# Editing a minibinder against a GvpL/GvpF family gas vesicle protein

A tryptophan flanked by prolines marks one end of the site on this bacterial GvpL/GvpF family gas vesicle protein. The site also takes in an exposed strand edge and a neighbouring helical face.

Target sequence: MIDNGFTPVPMSFGTLFKTEEDTTEFLKDTYDALRDVLLKMKDKLEFGLKVNWDRESVLGEIEQENEELRRLKAEIESNQQTSTYFARMQLGRLVEQALADKADSYVREIYQELQGAAIASRSNKVIGDKMIMNAAFLVGRDKQDQFDQKVHEIGKRYEGKLSFKYTGPWPPYNFVTIRLQLERSASV

Starting 67-residue minibinder: ERRIILIIEVKDGDDDFEREITKNVSKDDEKVVLSPLLLAIRRFEFDFFPYLSVDERERELRRRRRR

Here is the predicted structure of the unmutated complex.
């Protein structure tokens, strides 16, 4: 019934037909959007890099760089017959701070260099007390070999202090997010 | 009545985008729409895997040559 002013359309037939058309349109829009993402990402790969450190090796480097730390250690070692509780507590705090600062420095150096060689990058939460970096990098397929070599070269720079766990290629999981939400419509 | 909201985010450095696709459905029709929607999402994830299958084989061959 094109002529709306006169008689209602048979409800069941018209309602069923409209509902199927609306569902098909929604699914078509969904397929089209997902296909666009596939095309946009088809020549891009994800690589993961987890960096762990050897705290003992790093502490050796810190001791070379930090006179206050060396002084506190010498004070504790020279005072063997008396309580050194406060000096030990202060040394512990200084060591923790120096380790945190060093980890931040390593992460900044490594991440910035790799970020410059990638299309995009993400920094994820580190896992455990030995890990200082947990990152994902989006790299063009044509740049994969160059990126691999750069990771290898950086890893050699820190050999003995840091260990690299390098993984991939992966789908760009850290660079594509699909969320599905169900909400009750307002009003009626 | 319920709203189905599909949000797709892409972080591609220079060309980030976000797309939102919505559909209002009755409570009775919710499953009729959700089932094919979930299948489409899983099919999308599976289509990424064929790219990796071919690329993984070639990368493995490259790794052997480089060692």
């Amino acid at each position: 019934m094109i002529d709306n002013g006169f008689t209602p359309v048979p409800m069941s037939f018209g309602t069923l037909f409209k509902t199927e058309e609306d569902t098909t349109e929604f699914l078509k829009d969904t397929y089209d959007a997902l296909r666009d993402v596939l095309l946009k990402m088809k020549d891009k790969l994800e690589f993961g890099l987890k960096v762990n450190w050897d705290r003992e090796s790093v502490l050796g480097e810190i001791e070379q760089e930090n006179e206050e730390l060396r002084r506190l250690k010498a004070e504790i070692e020279s005072n063997q017959q008396t309580s050194t509780y406060f000096a030990r507590m202060q040394l512990g705090r200084l060591v923790e701070q120096a380790l945190a600062d060093k980890a931040d420095s390593y992460v900044r150096e490594i991440y910035q260099e790799l970020q410059g060689a990638a299309i995009a990058s993400r920094s994820n939460k580190v896992i455990g007390d030995k890990m200082i970096m947990n990152a994902a990098f989006l790299v063009g397929r044509d740049k994969q070999d160059q990126f691999d070599q750069k990771v290898h070269e950086i890893g050699k720079r820190y050999e003995g202090k840091l260990s690299f766990k390098y993984t991939g290629p992966w789908p760009p999981y850290n660079f594509v997010t699909i969320r599905l939400q169900l909400e009750r419509s307002a009003s009626v | 009545e319920r709203r189905i909201i599909l949000i797709i985010e892409v972080k591609d450095g220079d060309d980030d985008f976000e797309r939102e696709i919505t559909k209002n459905v009755s409570k009775d029709d919710e499953k009729v729409v959700l089932s094919p929607l979930l299948l489409a999402i899983r099919r999308f994830e599976f289509d990424f895997f064929p790219y990796l299958s071919v690329d993984e084989r070639e990368r493995e061959l490259r790794r052997r040559r480089r060692r």

All structures were predicted, and each binding outcome was computed from the modelled interface, not measured. Each round edited the baseline, the best design so far. Below, edited residues are the binder's, and the partners they touch are the target's.

## Round 1

The edits were R2→Y, K23→H and I41→V. On the first strand, R2 lay near the like-charged R184. On the second, K23 rested on D22 and F26, while I41 in the first helix grazed L34 and I178.

Predicted affinity fell. Y2 hydrogen-bonded to R184, H23 kept both partners, and V41 lost reach to I178. Poorer hydrophobic packing may have outweighed the relief of charge repulsion.

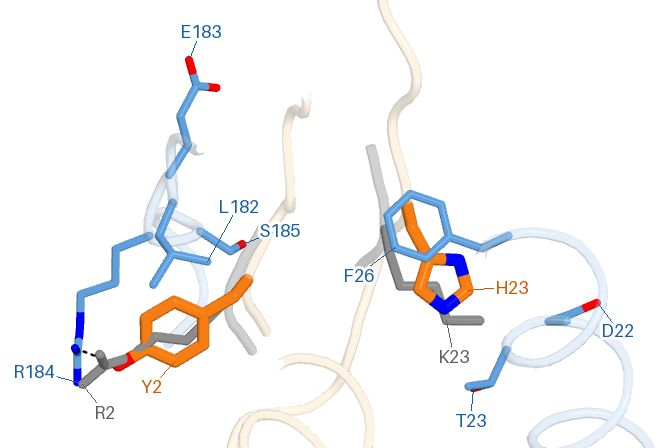
K23→H and R2→Y beside target F26 and R184, with old side chains gray, new ones orange and target residues blue. Here and below, any dashes link polar atoms that lie close in one sampled model; the text counts only contacts that most of the models share.

## Round 2

E1→D and R3→M changed residues whose backbones paired with S185 and E183, respectively. D15→N changed a loop residue salt-bridged to K40.

Predicted affinity held steady. Both backbone pairings survived, and N15 kept a backbone hydrogen bond to K40 without the salt bridge, suggesting that this charge was dispensable.

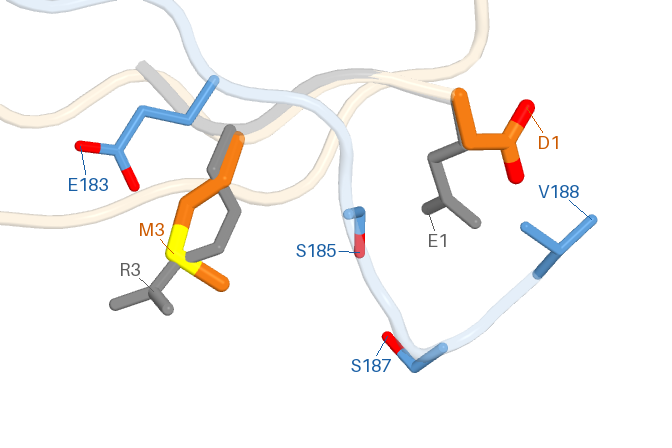
R3→M and E1→D near target E183 and S185.

## Round 3

I8→V shortened a first-strand side chain lying against A33 and L34. R62→Q altered a second-helix position with no steady contact.

There was little change in predicted affinity. V8 only brushed its neighbours, but binder F17 gained packing on D36 and V37, perhaps compensating.

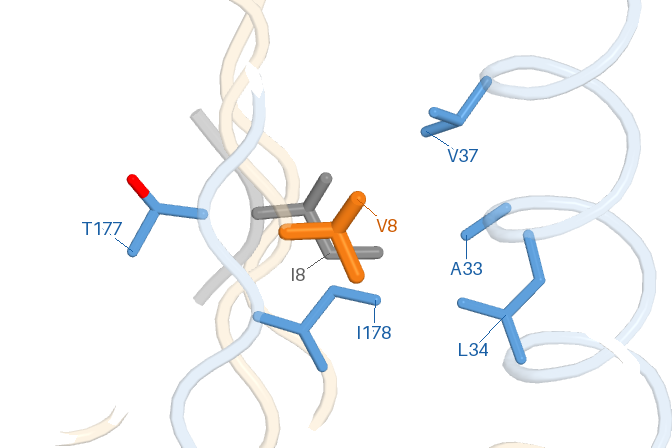
I8→V with target A33, L34 and V37.

## Round 4

K23→L replaced the lysine resting on D22 and F26. F49→A trimmed a loop residue that had no lasting contact.

Predicted affinity rose, and both edits entered the baseline. L23 kept the same partners, plausibly offering the F26 ring a better nonpolar surface. A49 grazed P171 and Y173, and binder F48 gained Y173 and V176, so removing bulk may have let the region settle closer. Neither edit was tested alone.

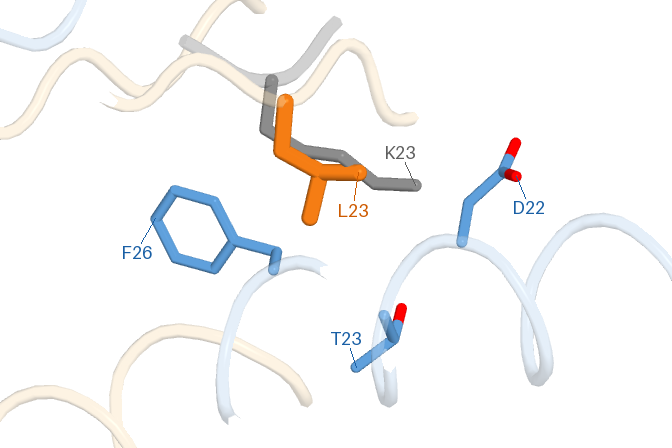
K23→L with target D22, T23 and F26.

## Round 5

This round combined K11→S, A40→P and F48→Y. The backbone of loop residue K11 paired with F175. In the first helix, A40 touched Y31, and F48 sat among L38, M41, P171, P172, Y173 and V176.

Predicted affinity fell sharply, and the binder could not be placed reliably. Proline may have disrupted the helix, or the tyrosine hydroxyl may have suited the largely nonpolar pocket poorly.

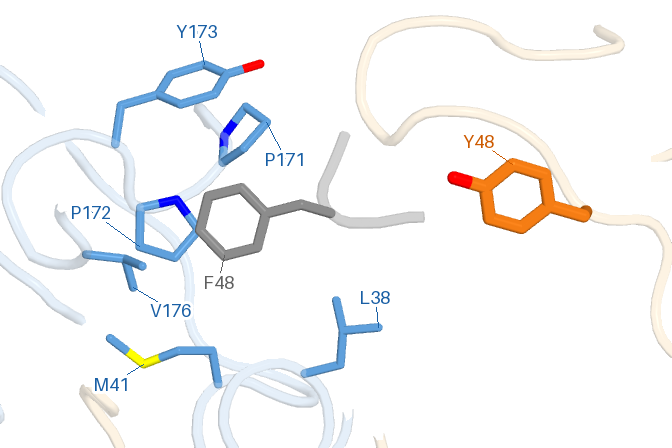
F48→Y, laid onto the baseline pose, among target L38, M41, P172 and Y173.

## Round 6

The edits were V10→A, F17→Y and F48→L. First-strand V10 touched V37 and K40, second-strand F17 touched K40, and F48 occupied the pocket between L38 and the proline-rich loop.

Predicted affinity rose, and all three were carried forward. A10 kept its partners, while Y17 hydrogen-bonded to D36 and lay against D36, V37 and K40. L48 retained L38, P172 and Y173. The new hydroxyl and reduced bulk may have improved the fit together, as binder I41 now packed against I178 and binder F44 reached V176.

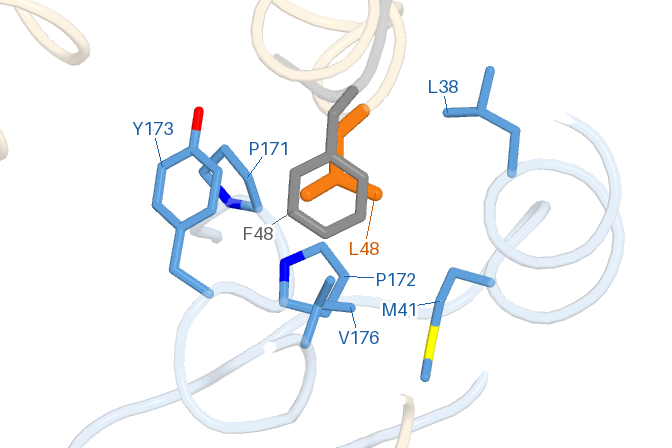
F48→L with target L38, P172 and Y173.

## Round 7

L23→F enlarged the side chain on D22, T23 and F26. L34→K put a charge where the first helix met L182.

The result was a fall in predicted affinity. Both residues kept their partners, but binder Y17 lost its hydrogen bond to D36. A ring may fit position 23 less well than leucine, or lysine may be a poor neighbour for nonpolar L182.

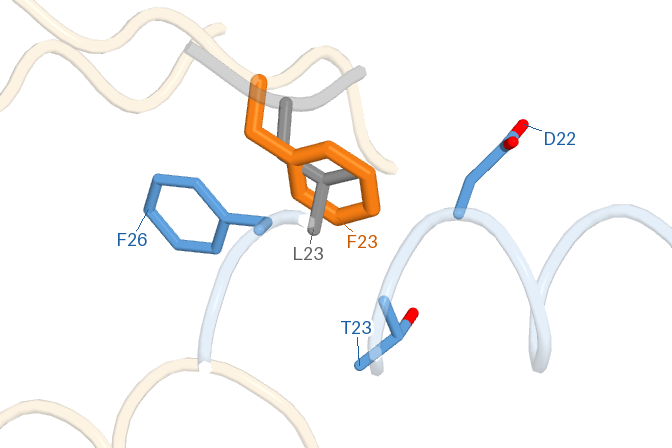
L23→F against target D22, T23 and F26.

## Round 8

E9→S changed a first-strand residue that paired with the T177 backbone and formed a salt bridge with R179. E60→G removed a second-helix side chain lying on W170 and Y173.

Predicted affinity was essentially unchanged. S9 kept only the backbone bond, and G60 merely grazed G168. The lost side-chain contacts apparently contributed little.

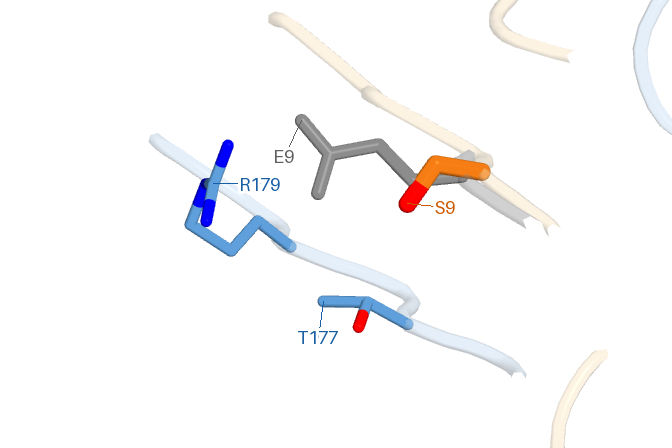
E9→S beside target T177 and R179.

## Round 9

E1→Q neutralised the residue paired with S185. Y51→I replaced a loop tyrosine that touched L45 and W170 and hydrogen-bonded to the W170 backbone.

Predicted affinity stayed level. Q1 preserved the pairing, whereas I51 made no steady contact. The contacts do not explain why that loss was tolerated.

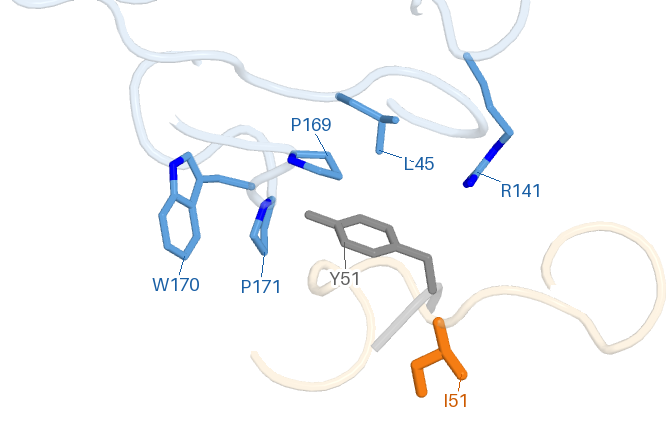
Y51→I near target L45 and W170.

## Round 10

T22→V altered a second-strand residue grazing F26. L37→V shortened a first-helix residue touching F26, T30 and L180.

No clear shift in predicted affinity followed. V22 still grazed F26, and V37 packed only against that ring. Binder L6 and L34 picked up L180, probably offsetting the loss.

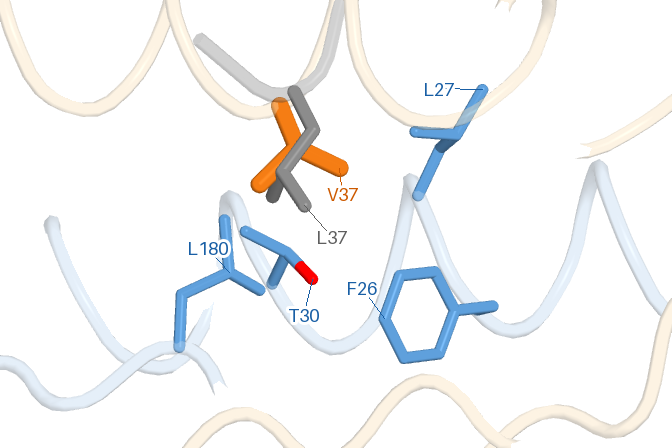
L37→V with target F26, T30 and L180.

## Round 11

L6→Y, L23→D and L34→V replaced three leucines. First-strand L6 lay on T30, L23 on D22, T23 and F26, and L34 on L182.

Predicted affinity fell steeply, with no trustworthy bound arrangement. Tyrosine may have crowded the interface, aspartate may have repelled D22, and valine tends to weaken helices. These effects could not be separated.

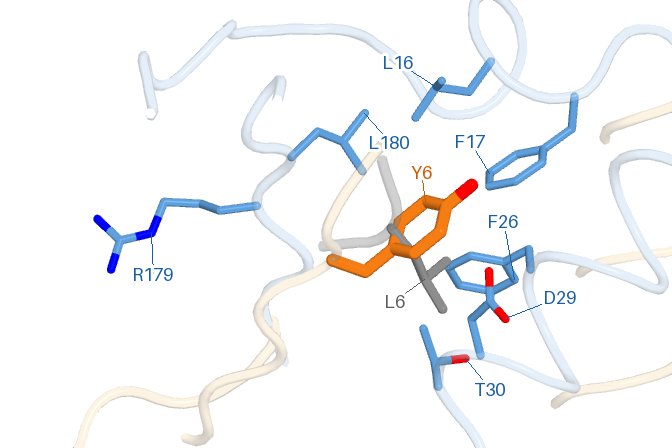
L6→Y near target F26, T30 and L180.

## Round 12

The edits were I7→E, V32→R and R65→L. First-strand I7 met R179 through both backbone and side chain, while the two helical residues lacked steady contacts.

Predicted affinity remained about the same. E7 kept the backbone bond and formed a salt bridge with R179, perhaps merely matching the packing it replaced. R32 and L65 stayed clear of the target.

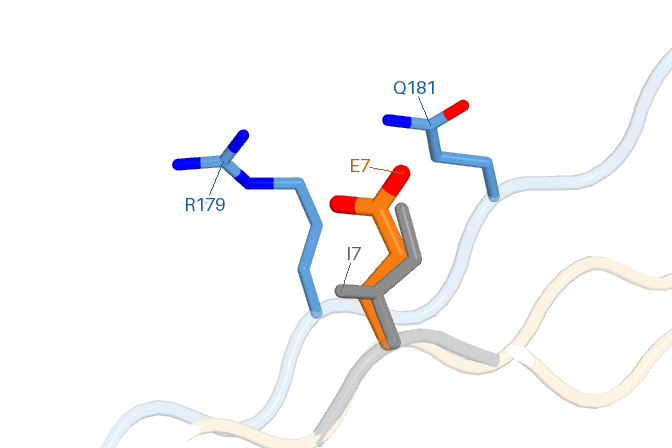
I7→E beside target R179 and Q181.

## Round 13

R2→Q removed the positive charge near R184. It came with L39→G, at a helical position without steady contact, and L61→I, at one grazing Y173.

Predicted affinity hardly moved. Q2 brushed E183 and R184, and the other two positions gained no partners. The repulsion was probably minor.

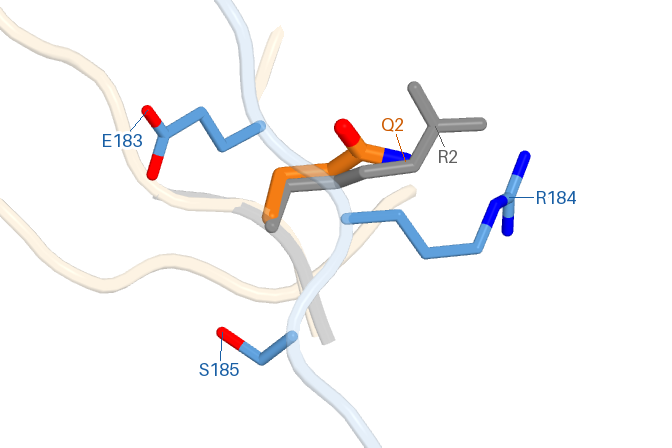
R2→Q near target E183 and R184.

## Round 14

I7→E, at the position facing R179, was now paired with A40→L. In this baseline, A40 only grazed L34.

The variant matched the baseline in predicted affinity. The R179 salt bridge returned and L40 reached L27, but binder D15 lost its salt bridge to K40 and binder Y17 its hydrogen bond to D36. Gains and losses may have cancelled.

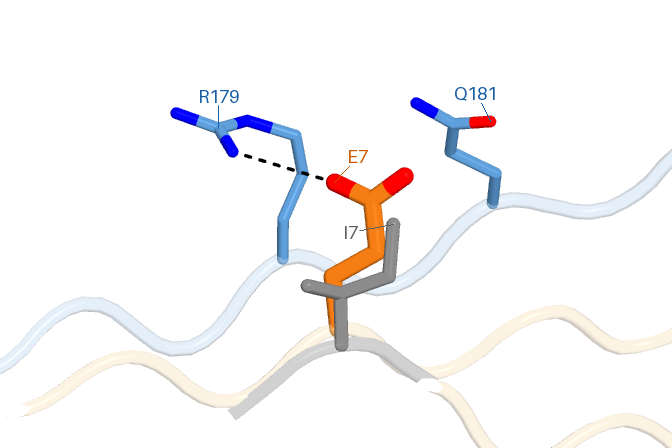
I7→E with target R179 and Q181.

## Round 15

E1→Q and L37→V were combined. E1 paired with S185, and L37 touched F26, T30 and L180.

Predicted affinity showed no real change. Q1 kept its pairing and added V188, while V37 retained F26 and L180. Binder L6 and L34 again closed on L180, suggesting that neighbours could compensate for a smaller residue.

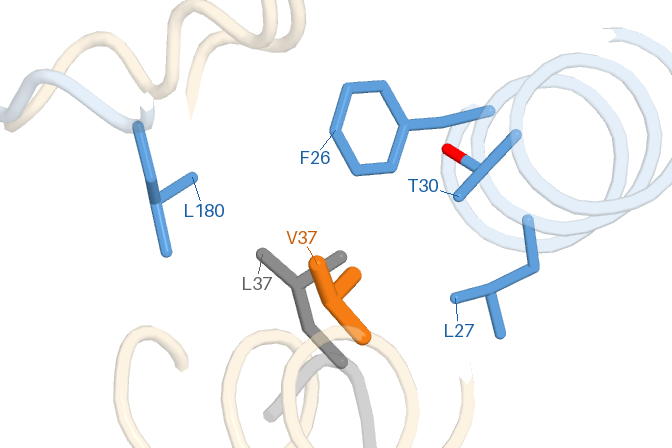
L37→V among target F26, T30 and L180.

## Round 16

E1→I and A10→L put larger nonpolar character at both ends of the first strand. E1 paired with S185, and A10 sat against V37 and K40.

Predicted affinity fell. I1 touched L182 but lost the S185 pairing that aspartate and glutamine had preserved. L10 exchanged V37 for M41, and binder D12 lost its salt bridge to K40. Crowding near K40 or a shifted strand tip could have been responsible.

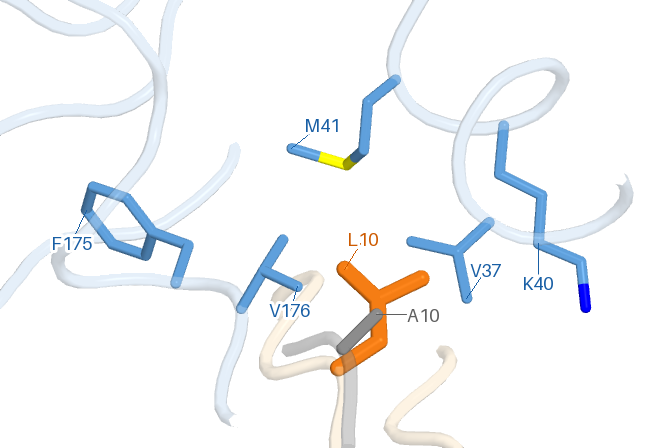
A10→L with target V37, K40 and M41.

## Round 17

The edits were E9→L, I21→M and E60→D. E9 engaged T177 and R179, second-strand I21 touched F26, D29 and T30, and E60 lay on W170 and Y173.

Predicted affinity was similar to the baseline's. L9 kept the backbone bond and traded its salt bridge for packing on T177. M21 added A33, and D60 lost contact. As in round 8, neither glutamate seemed essential.

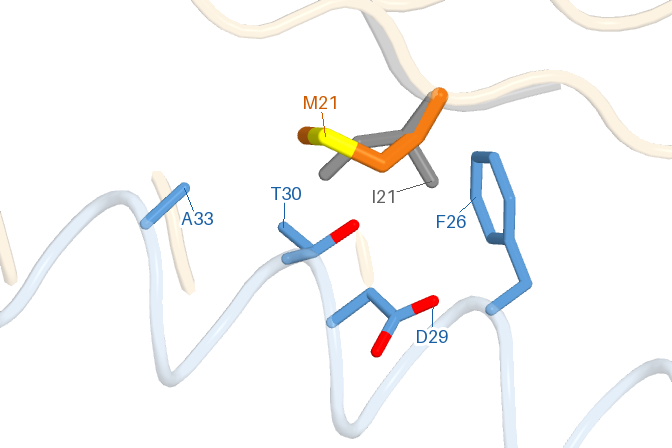
I21→M with target F26, D29, T30 and A33.

## The best design and what the predictions favor

The best design came from round 6 and carried V10→A, F17→Y, K23→L, F48→L and F49→A. Its interface was confidently modelled, and its predicted affinity was far above that of the starting design.

Final sequence: ERRIILIIEAKDGDDDYEREITLNVSKDDEKVVLSPLLLAIRRFEFDLAPYLSVDERERELRRRRRR

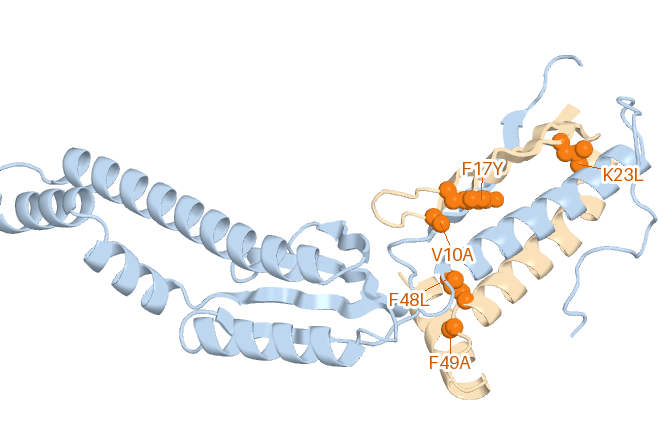
The final complex, with the target pale blue, the binder pale orange and side chains that differ from the start shown as orange spheres.

The predictions favored a binder strand whose odd positions, 1 to 11, paired through the backbone with target S185 to F175. Side chains at 1, 3, 7 and 9 could vary while that pairing held, and adding or removing salt bridges to target R179 made little apparent difference.

Nonpolar packing carried much of the remaining interface. The favored binder had L6 on target T30, L23 and L37 on target F26, and L34 on target L182. Its F44 covered target L34, V37, L38, V176 and I178, with its L48 between target L38 and the proline-rich loop. Alanines at binder positions 10 and 49 and a tyrosine at 17, hydrogen-bonded to target D36, completed the arrangement.

The predictions argued for avoiding a ring or an acid at binder position 23, bulk at 6 or 10, lysine or valine at 34, proline at 40 and tyrosine at 48. Each appeared only alongside other edits, so these cautions remain inferences.